# Mutating a nanobody against endoribonuclease YbeY

Target, endoribonuclease YbeY from Gammaproteobacteria: MLNLCLINNSKGFYTPQNKTFKSWLNFLKSNENFEINIVLENKDKMREYNHKYRNKKKFTDVLSFPYDGHQPKGILILGDIIMCPEAIYDKANKYSFSIKNCWAHMTIHSTLHLLGYKHDEERDRFLMEKKEIELLGQLGVQNPYLYNVS

Starting nanobody, numbered sequentially along the chain: QVQLVESGGGLVQAGGSLRLSCAVSGRTGSFHPRGWFRQAPGKEREFVATIKLSDGSTLYADSVKGRFTISRDTAKNMVFLQMNSLKIEDTALYYCAVSQMFFFHFFAVGNANIYWGQGTQVTVSS

Predicted complex (target, then binder):
């Protein structure tokens, strides 16, 4: 079971509903009671978080903060995801992705980070991207990495 | 649903000490960070301290660091604020808070994702 809390602090751009996020994360439904928070923020707040907690001065589309505390019995707390709707809209336009497919990809990507997947080194990046492609394929979403080749 | 009940406020002379308590009930018991905020008359509510319940890690506002200590009693689902070397500028309504977010540093940046108590008045006299 996935218990997903959606907190929308953003304005001006398309945002998915809670049930839509849950449908993209259906692969989590199996044997665990998962808990996740998704917070939607505008660019200014996103830049603040990225600077303060990632030592970067520019904004980003998504940030993942894995839970690192003691797990309660019968619950797997994944952590917090912060997403920027404007940045995702801009990315979808830049690469001619559908808005919903871009959101699905970013949601799966950030959730895999909460699950401990890494993107820093080439082998880790390959394994994570392969998992993303597999999960997106189950949703009928095309491989997003085909458009990044140029 | 989260309920927060603060106690321990009062009148104290400058240089004195006071201990605030907060009883927390509801679903967000042992998983979510706890904190204290304060609001002086005519000012915005400001962050004071937060504690991560899982390992006891703490974060303090610069204005109270070294003078205030946040602590927890996980068995009783309580959080405390020990305030030493109190100054007149510490006079404020003190709020217990619980964040919906799991990452406790989010308290320091202020956020609408926080559940608030009713507050307890601390008045520091000369």

All structures and binding effects were predicted by computation, not measured.

## p.Phe102Ser and p.Phe103Asp

Together, p.Phe102Ser and p.Phe103Asp likely disfavored complex formation strongly. In the binder's CDR3, Phe102 had rested against target Asn37, Tyr67, Ile77, Gly79 and Asp80, and Phe103 against target Tyr53 and Phe65. No reliable complex emerged, plausibly because small polar side chains could not cover these surfaces. The starting nanobody remained the working design, to be replaced only by an improvement.

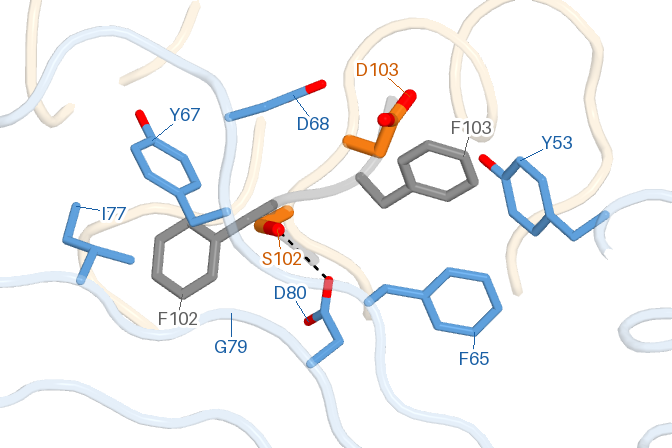
p.Phe102Ser and p.Phe103Asp near target Phe65 and Tyr67, with old side chains gray, new ones orange and target residues blue. Here and below, any dashes link polar atoms that lie close in one sampled model; only those that persist from model to model count as bonds in the text.

## p.His105Lys and p.Phe106Tyr

In this binder, p.His105Lys with p.Phe106Tyr was predicted to benefit binding. Lys105 preserved the histidine's packing and backbone hydrogen bond with target Tyr53. Tyr106 kept target Tyr49 and Ile82, left Tyr53, Phe65 and Asp80, and gained Val39 and a hydrogen bond to Glu41. A hydroxyl suits that carboxylate, although neither mutation was tested alone. Both entered the working design.

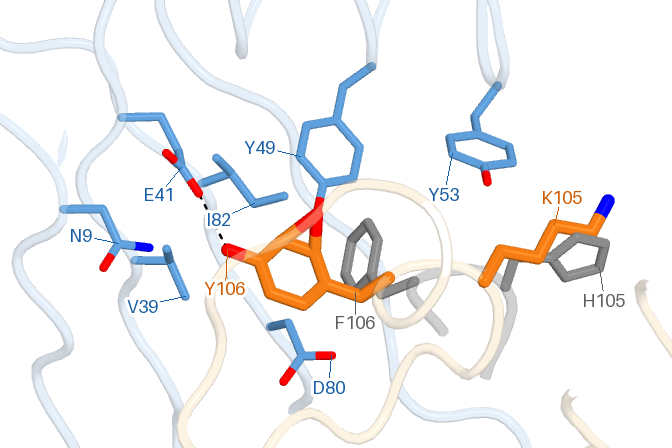
p.His105Lys and p.Phe106Tyr with target Glu41, Tyr49 and Tyr53.

## p.Phe102Tyr and p.Lys105Arg

The model suggested that p.Phe102Tyr with p.Lys105Arg loosened binding relative to the working design. Tyr102 gained a hydrogen bond to target Glu35 but lost Gly79, while Arg105 engaged target Tyr53 as before. Binder Gln100 lost its contact with target Cys5 and its side-chain hydrogen bond to Asn37, which may have outweighed the new bond.

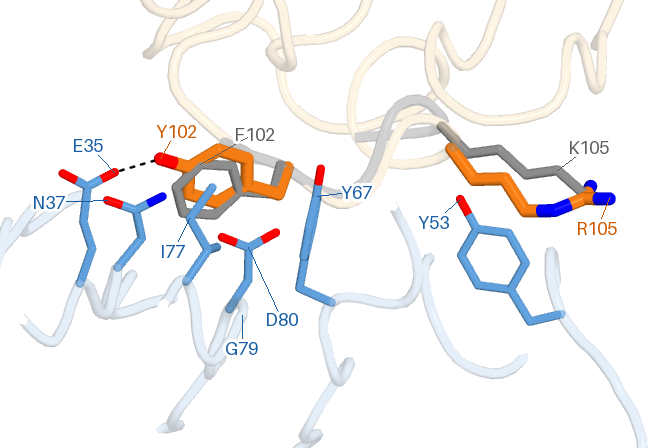
p.Phe102Tyr and p.Lys105Arg with target Glu35, Tyr53 and Tyr67.

## p.Tyr106Ile and p.Ala112Gln

Combining p.Tyr106Ile and p.Ala112Gln likely hindered complex formation. The shorter Ile106 reached only target Tyr49, giving up Val39, Ile82 and Glu41. Binder Gln112 and Asn113 formed hydrogen bonds to target Asn9, apparently too little compensation, and Gln100 lost the same contacts again.

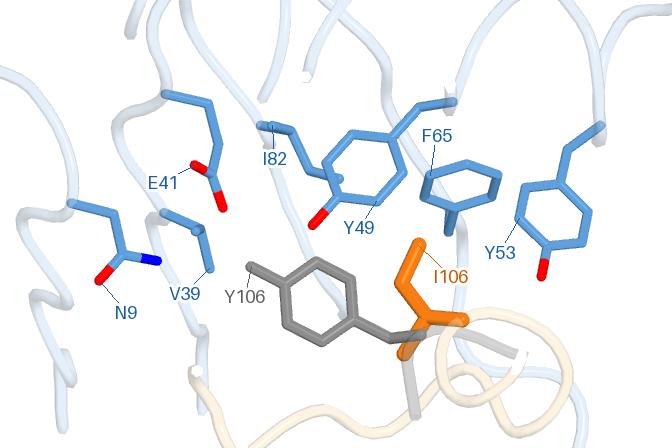
p.Tyr106Ile among target Val39, Glu41, Tyr49 and Ile82.

## p.Met101Lys and p.Phe103Leu

The pair p.Met101Lys and p.Phe103Leu was predicted to be highly detrimental to binding, and the nanobody could not be placed with confidence. Met101 had lain against target Val39 and Asp80. Burying a lysine there may have been costly despite the nearby acid, while leucine removed the ring that had met target Tyr53 and Phe65.

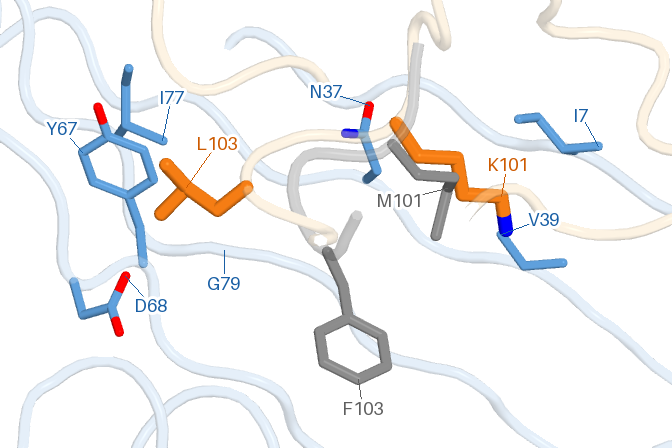
p.Met101Lys and p.Phe103Leu laid onto the working design's pose, near target Asn37, Val39 and Tyr67.

## p.Lys105Val and p.Tyr106Gly

Modeling indicated much looser binding with p.Lys105Val and p.Tyr106Gly. Val105 still touched target Tyr53 but lost the backbone hydrogen bond, and Gly106 merely grazed target Tyr49. Glycine probably left the ring's site empty and made the loop more flexible. Binder Gln100 also lost its side-chain contacts.

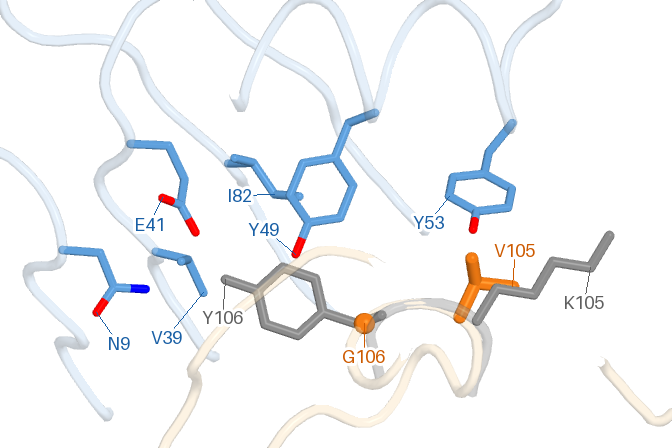
p.Lys105Val and p.Tyr106Gly with target Glu41, Tyr49 and Tyr53.

## p.Met101Lys and p.Phe103Asp

Introducing p.Met101Lys and p.Phe103Asp likely impaired complex formation severely. There was no dependable binding geometry to inspect, but both mutations put charges where nonpolar side chains had covered target residues such as Val39 and Phe65. Stripping water from those charges would presumably be expensive.

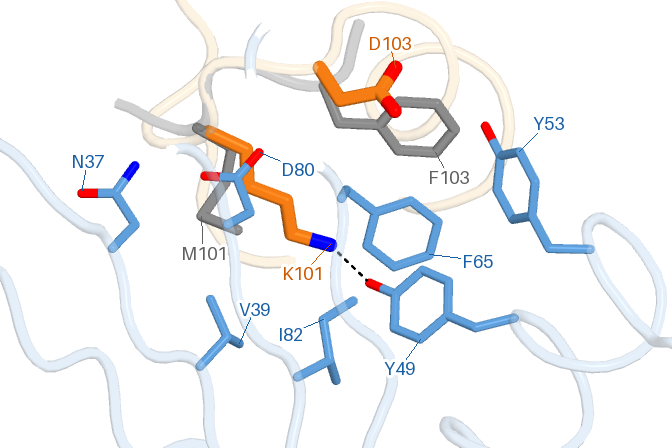
p.Met101Lys and p.Phe103Asp with target Val39, Phe65 and Asp80.

## p.Phe102Met and p.Tyr106Arg

Applied together, p.Phe102Met and p.Tyr106Arg were predicted to harm binding. Met102 occupied much of the phenylalanine's site and kept the backbone hydrogen bond to target Asp80, but Arg106 abandoned the tyrosine's partners for target Tyr53. The nanobody shifted, breaking the salt bridge from its Lys52 to target Asp68 and the side-chain contacts of its Gln100.

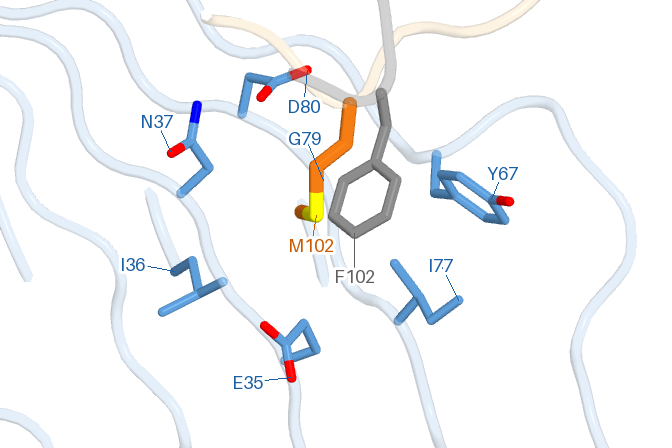
p.Phe102Met among target Asn37, Tyr67, Ile77 and Asp80.

## p.Lys52Arg and p.Tyr106Met

The modeled complex pointed to weaker binding with p.Lys52Arg and p.Tyr106Met. In CDR2, Arg52 maintained the salt bridge to target Asp68. Met106 lay against target Tyr49, Tyr53, Phe65 and Ile82 but offered no hydrogen bond to Glu41. Binder Gln100 and Val109 also lost hydrogen bonds, so nonpolar coverage was apparently not enough.

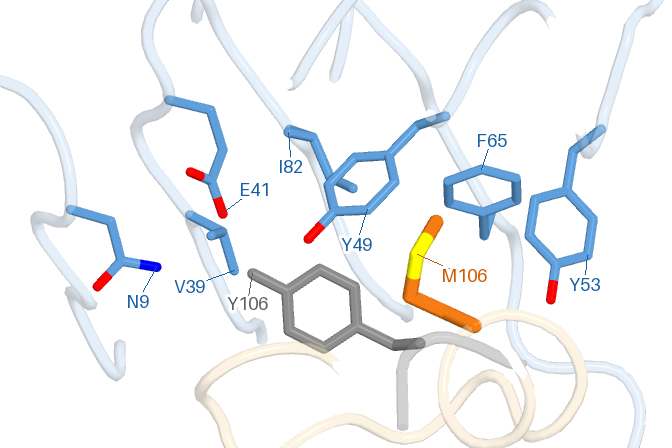
p.Tyr106Met with target Glu41, Tyr49, Phe65 and Ile82.

## p.Ser54Pro and p.Phe103Asp

Together, p.Ser54Pro and p.Phe103Asp likely worked strongly against complex formation. The nanobody moved, with Pro54 meeting target Pro72. Asp103 retained target Phe65 and the backbone hydrogen bond to Asp80 but lost Tyr53. A carboxylate seemed poorly suited to these aromatic and acidic neighbors, though the proline may have contributed.

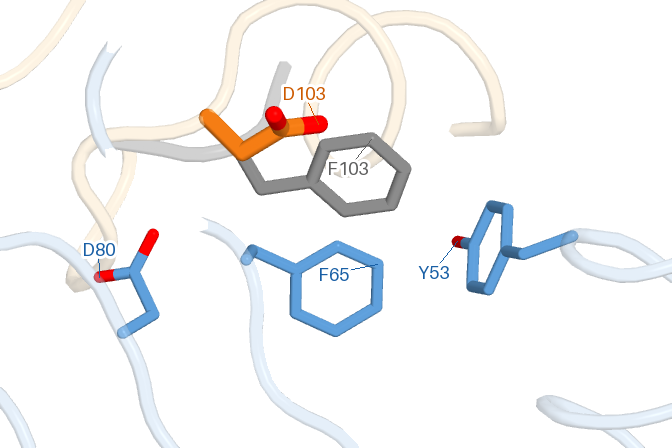
p.Phe103Asp with target Tyr53, Phe65 and Asp80.

## p.Lys52Ala and p.Ser54Asn

The CDR2 mutations p.Lys52Ala and p.Ser54Asn were predicted to be detrimental to binding. Ala52 could not form the salt bridge to target Asp68, while Asn54 settled against target Gly69, which serine had only brushed. The lost charge pair probably mattered more than the added packing.

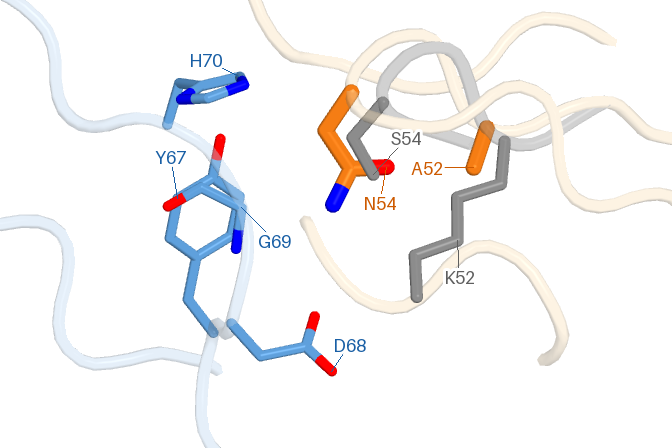
p.Lys52Ala and p.Ser54Asn beside target Asp68 and Gly69.

## p.Phe31Ile and p.Phe102Pro

Modeling suggested that p.Phe31Ile with p.Phe102Pro loosened binding greatly, and it yielded no trustworthy arrangement. Phe31, in CDR1, had leaned on target Pro72 and Ile77. Both mutations removed aromatic rings, and proline, which lacks an amide hydrogen and constrains the chain, may also have disrupted backbone pairing with target Asp80.

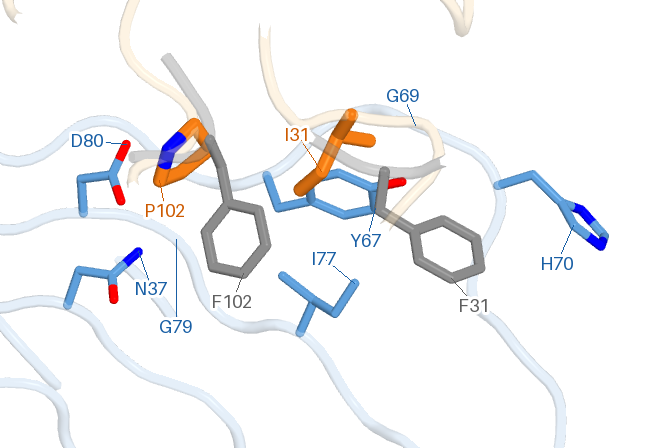
p.Phe31Ile and p.Phe102Pro laid onto the working design's pose, near target Tyr67, Ile77 and Asp80.

## p.Phe31Tyr and p.Asn111Leu

Pairing p.Phe31Tyr with p.Asn111Leu likely disfavored complex formation. Tyr31 kept target Pro72 and Ile77 and added Tyr67, while Leu111 lost a glancing contact with target Asn9. The cost seemed indirect: binder Gln100 lost its side-chain contacts, and Tyr106 its bond to target Glu41. The local contacts did not explain why.

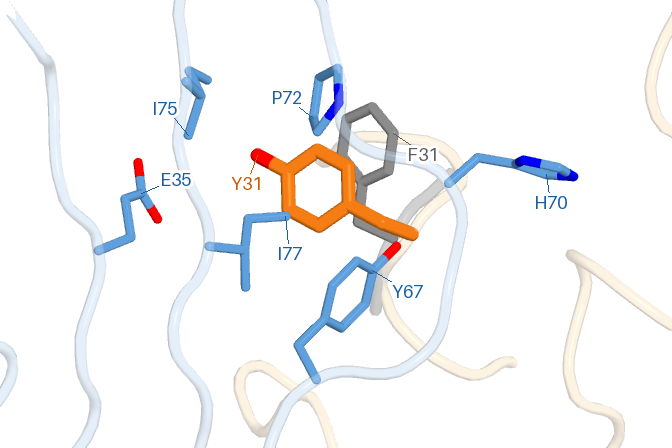
p.Phe31Tyr with target Tyr67, Pro72 and Ile77.

## p.Leu59Met and p.Tyr106Pro

In this binder, p.Leu59Met with p.Tyr106Pro was predicted to be very damaging to binding. No convincing complex was obtained. Leu59 had only skimmed target Tyr53, so the likelier cause was the proline, which removed the ring and hydroxyl at position 106 and restricted the CDR3 backbone.

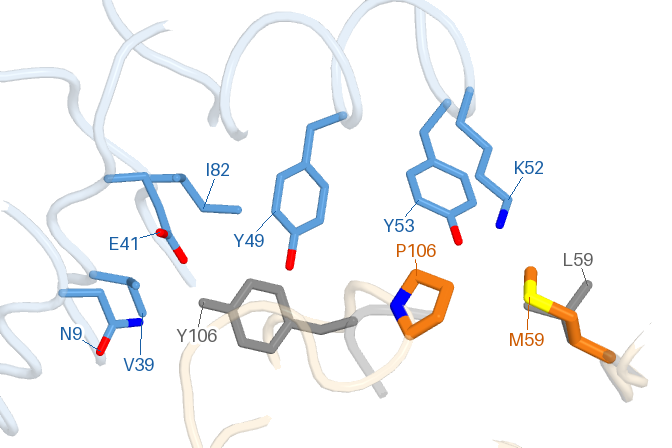
p.Leu59Met and p.Tyr106Pro laid onto the working design's pose, near target Glu41, Tyr49 and Tyr53.

## p.Ser54Gly and p.Phe103Tyr

The model suggested that p.Ser54Gly with p.Phe103Tyr tightened binding. Tyr103 kept target Phe65 and the backbone bond to Asp80, and traded contact with Tyr53 for a hydrogen bond to Tyr49. Binder Met101 gained target Ile82, binder Lys105 let go of target Tyr53, and Gly54 made no lasting contact. Adding a hydroxyl while keeping the ring plausibly helped, though glycine's share could not be separated. Both mutations entered the working design.

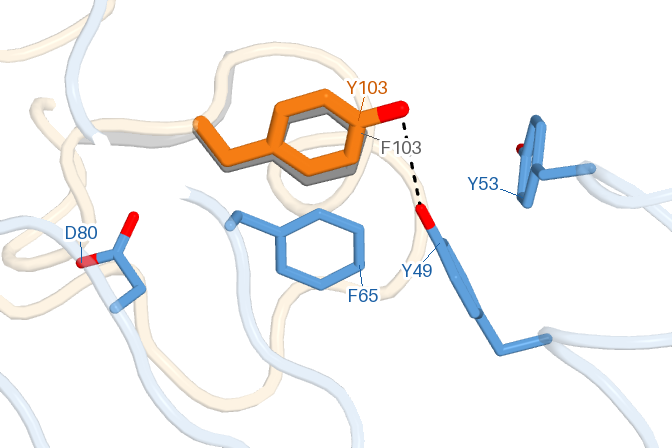
p.Phe103Tyr with target Tyr49, Tyr53, Phe65 and Asp80.

## p.Phe31Ile and p.Gln100Leu

Against the updated working design, p.Phe31Ile with p.Gln100Leu likely disfavored complex formation strongly. Ile31 held target Pro72 and Ile77 but no longer reached Tyr67. Leu100 kept target Ile7 and the backbone bond to Asn37, but lost Cys5 and, having no side-chain amide, the other hydrogen bond to Asn37. Renewed contacts with target Tyr53 did not compensate.

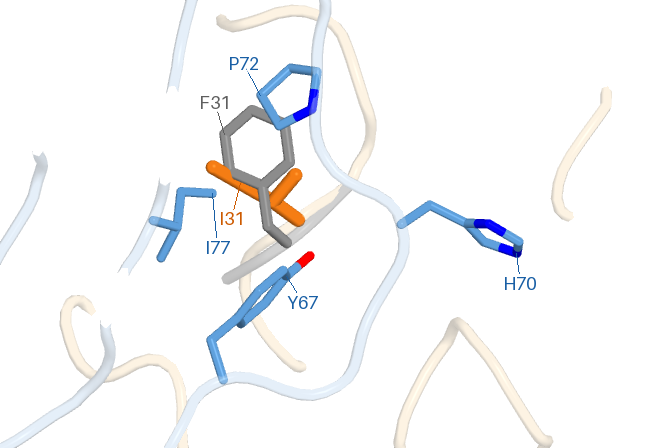
p.Phe31Ile with target Tyr67, Pro72 and Ile77.

## p.Leu59Asp and p.Met101Ala

The combination of p.Leu59Asp and p.Met101Ala was predicted to harm binding severely, leaving the nanobody's placement uncertain. Alanine was probably too short to replace methionine against target Val39, Asp80 and Ile82. An effect of the new charge at peripheral binder position 59 could not be excluded.

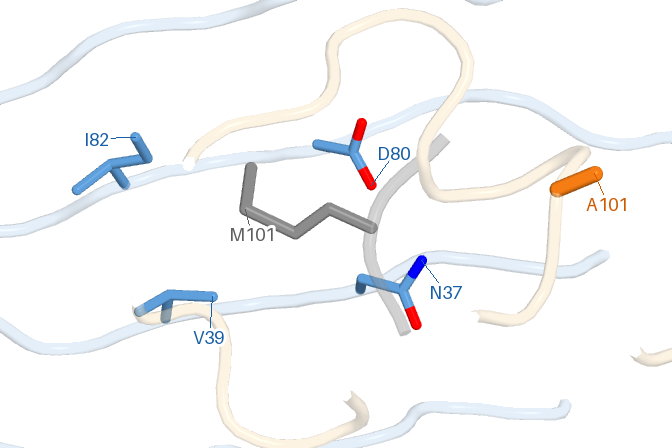
p.Met101Ala laid onto the working design's pose, near target Val39, Asp80 and Ile82.

## p.Lys52Arg and p.Gln100Ser

The modeled complex indicated far looser binding with p.Lys52Arg and p.Gln100Ser. Arg52 again preserved the salt bridge to target Asp68. Ser100 kept only the backbone bond to target Asn37, losing Cys5 and Ile7, and the nanobody shifted. Serine, though polar, seemed to lack glutamine's reach.

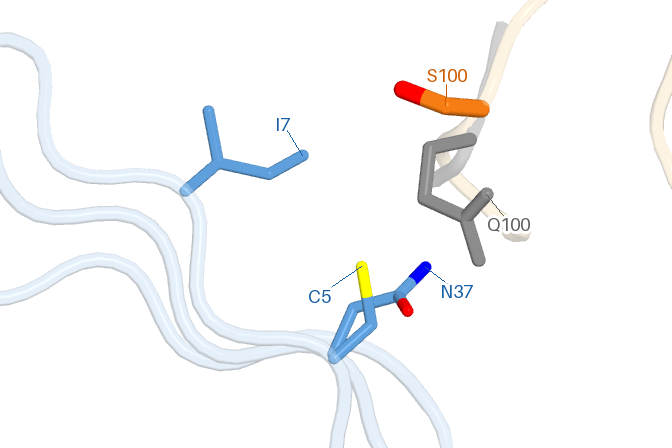
p.Gln100Ser with target Cys5, Ile7 and Asn37.

## The design with p.Ser54Gly, p.Phe103Tyr, p.His105Lys and p.Phe106Tyr

The best design carried these four mutations and was predicted to bind far better than the starting nanobody, with moderate confidence in its modeled interface.

Final sequence: QVQLVESGGGLVQAGGSLRLSCAVSGRTGSFHPRGWFRQAPGKEREFVATIKLGDGSTLYADSVKGRFTISRDTAKNMVFLQMNSLKIEDTALYYCAVSQMFYFKYFAVGNANIYWGQGTQVTVSS

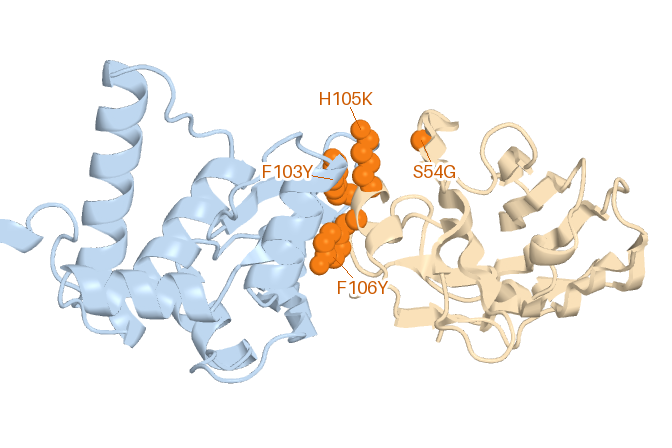
The final complex, with the target pale blue, the binder pale orange and the mutated side chains as orange spheres.

The predictions favored a binder anchored by CDR3 positions 100 to 103 and 106. They preferred a long polar glutamine at 100 for target Asn37, a long nonpolar methionine at 101 for target Val39 and Ile82, and phenylalanine at 102 for target Tyr67 and Ile77, with the backbone at 102 and 103 bonded to target Asp80. Tyrosines at binder 103 and 106 combined ring packing with hydrogen bonds to target Tyr49 and Glu41, respectively. Outside CDR3, Phe31 and a positive charge at binder 52, facing target Asp68, supported the interface.

Because mutations came in pairs, these individual preferences remained inferences. The predictions argued against charges at binder 101 or 103, proline at 102 or 106, shorter side chains at 100 or 101, and nonaromatic residues at 106. Nor did they favor tyrosine everywhere: designs with it at 31 or 102 gained a local contact but lost established ones elsewhere.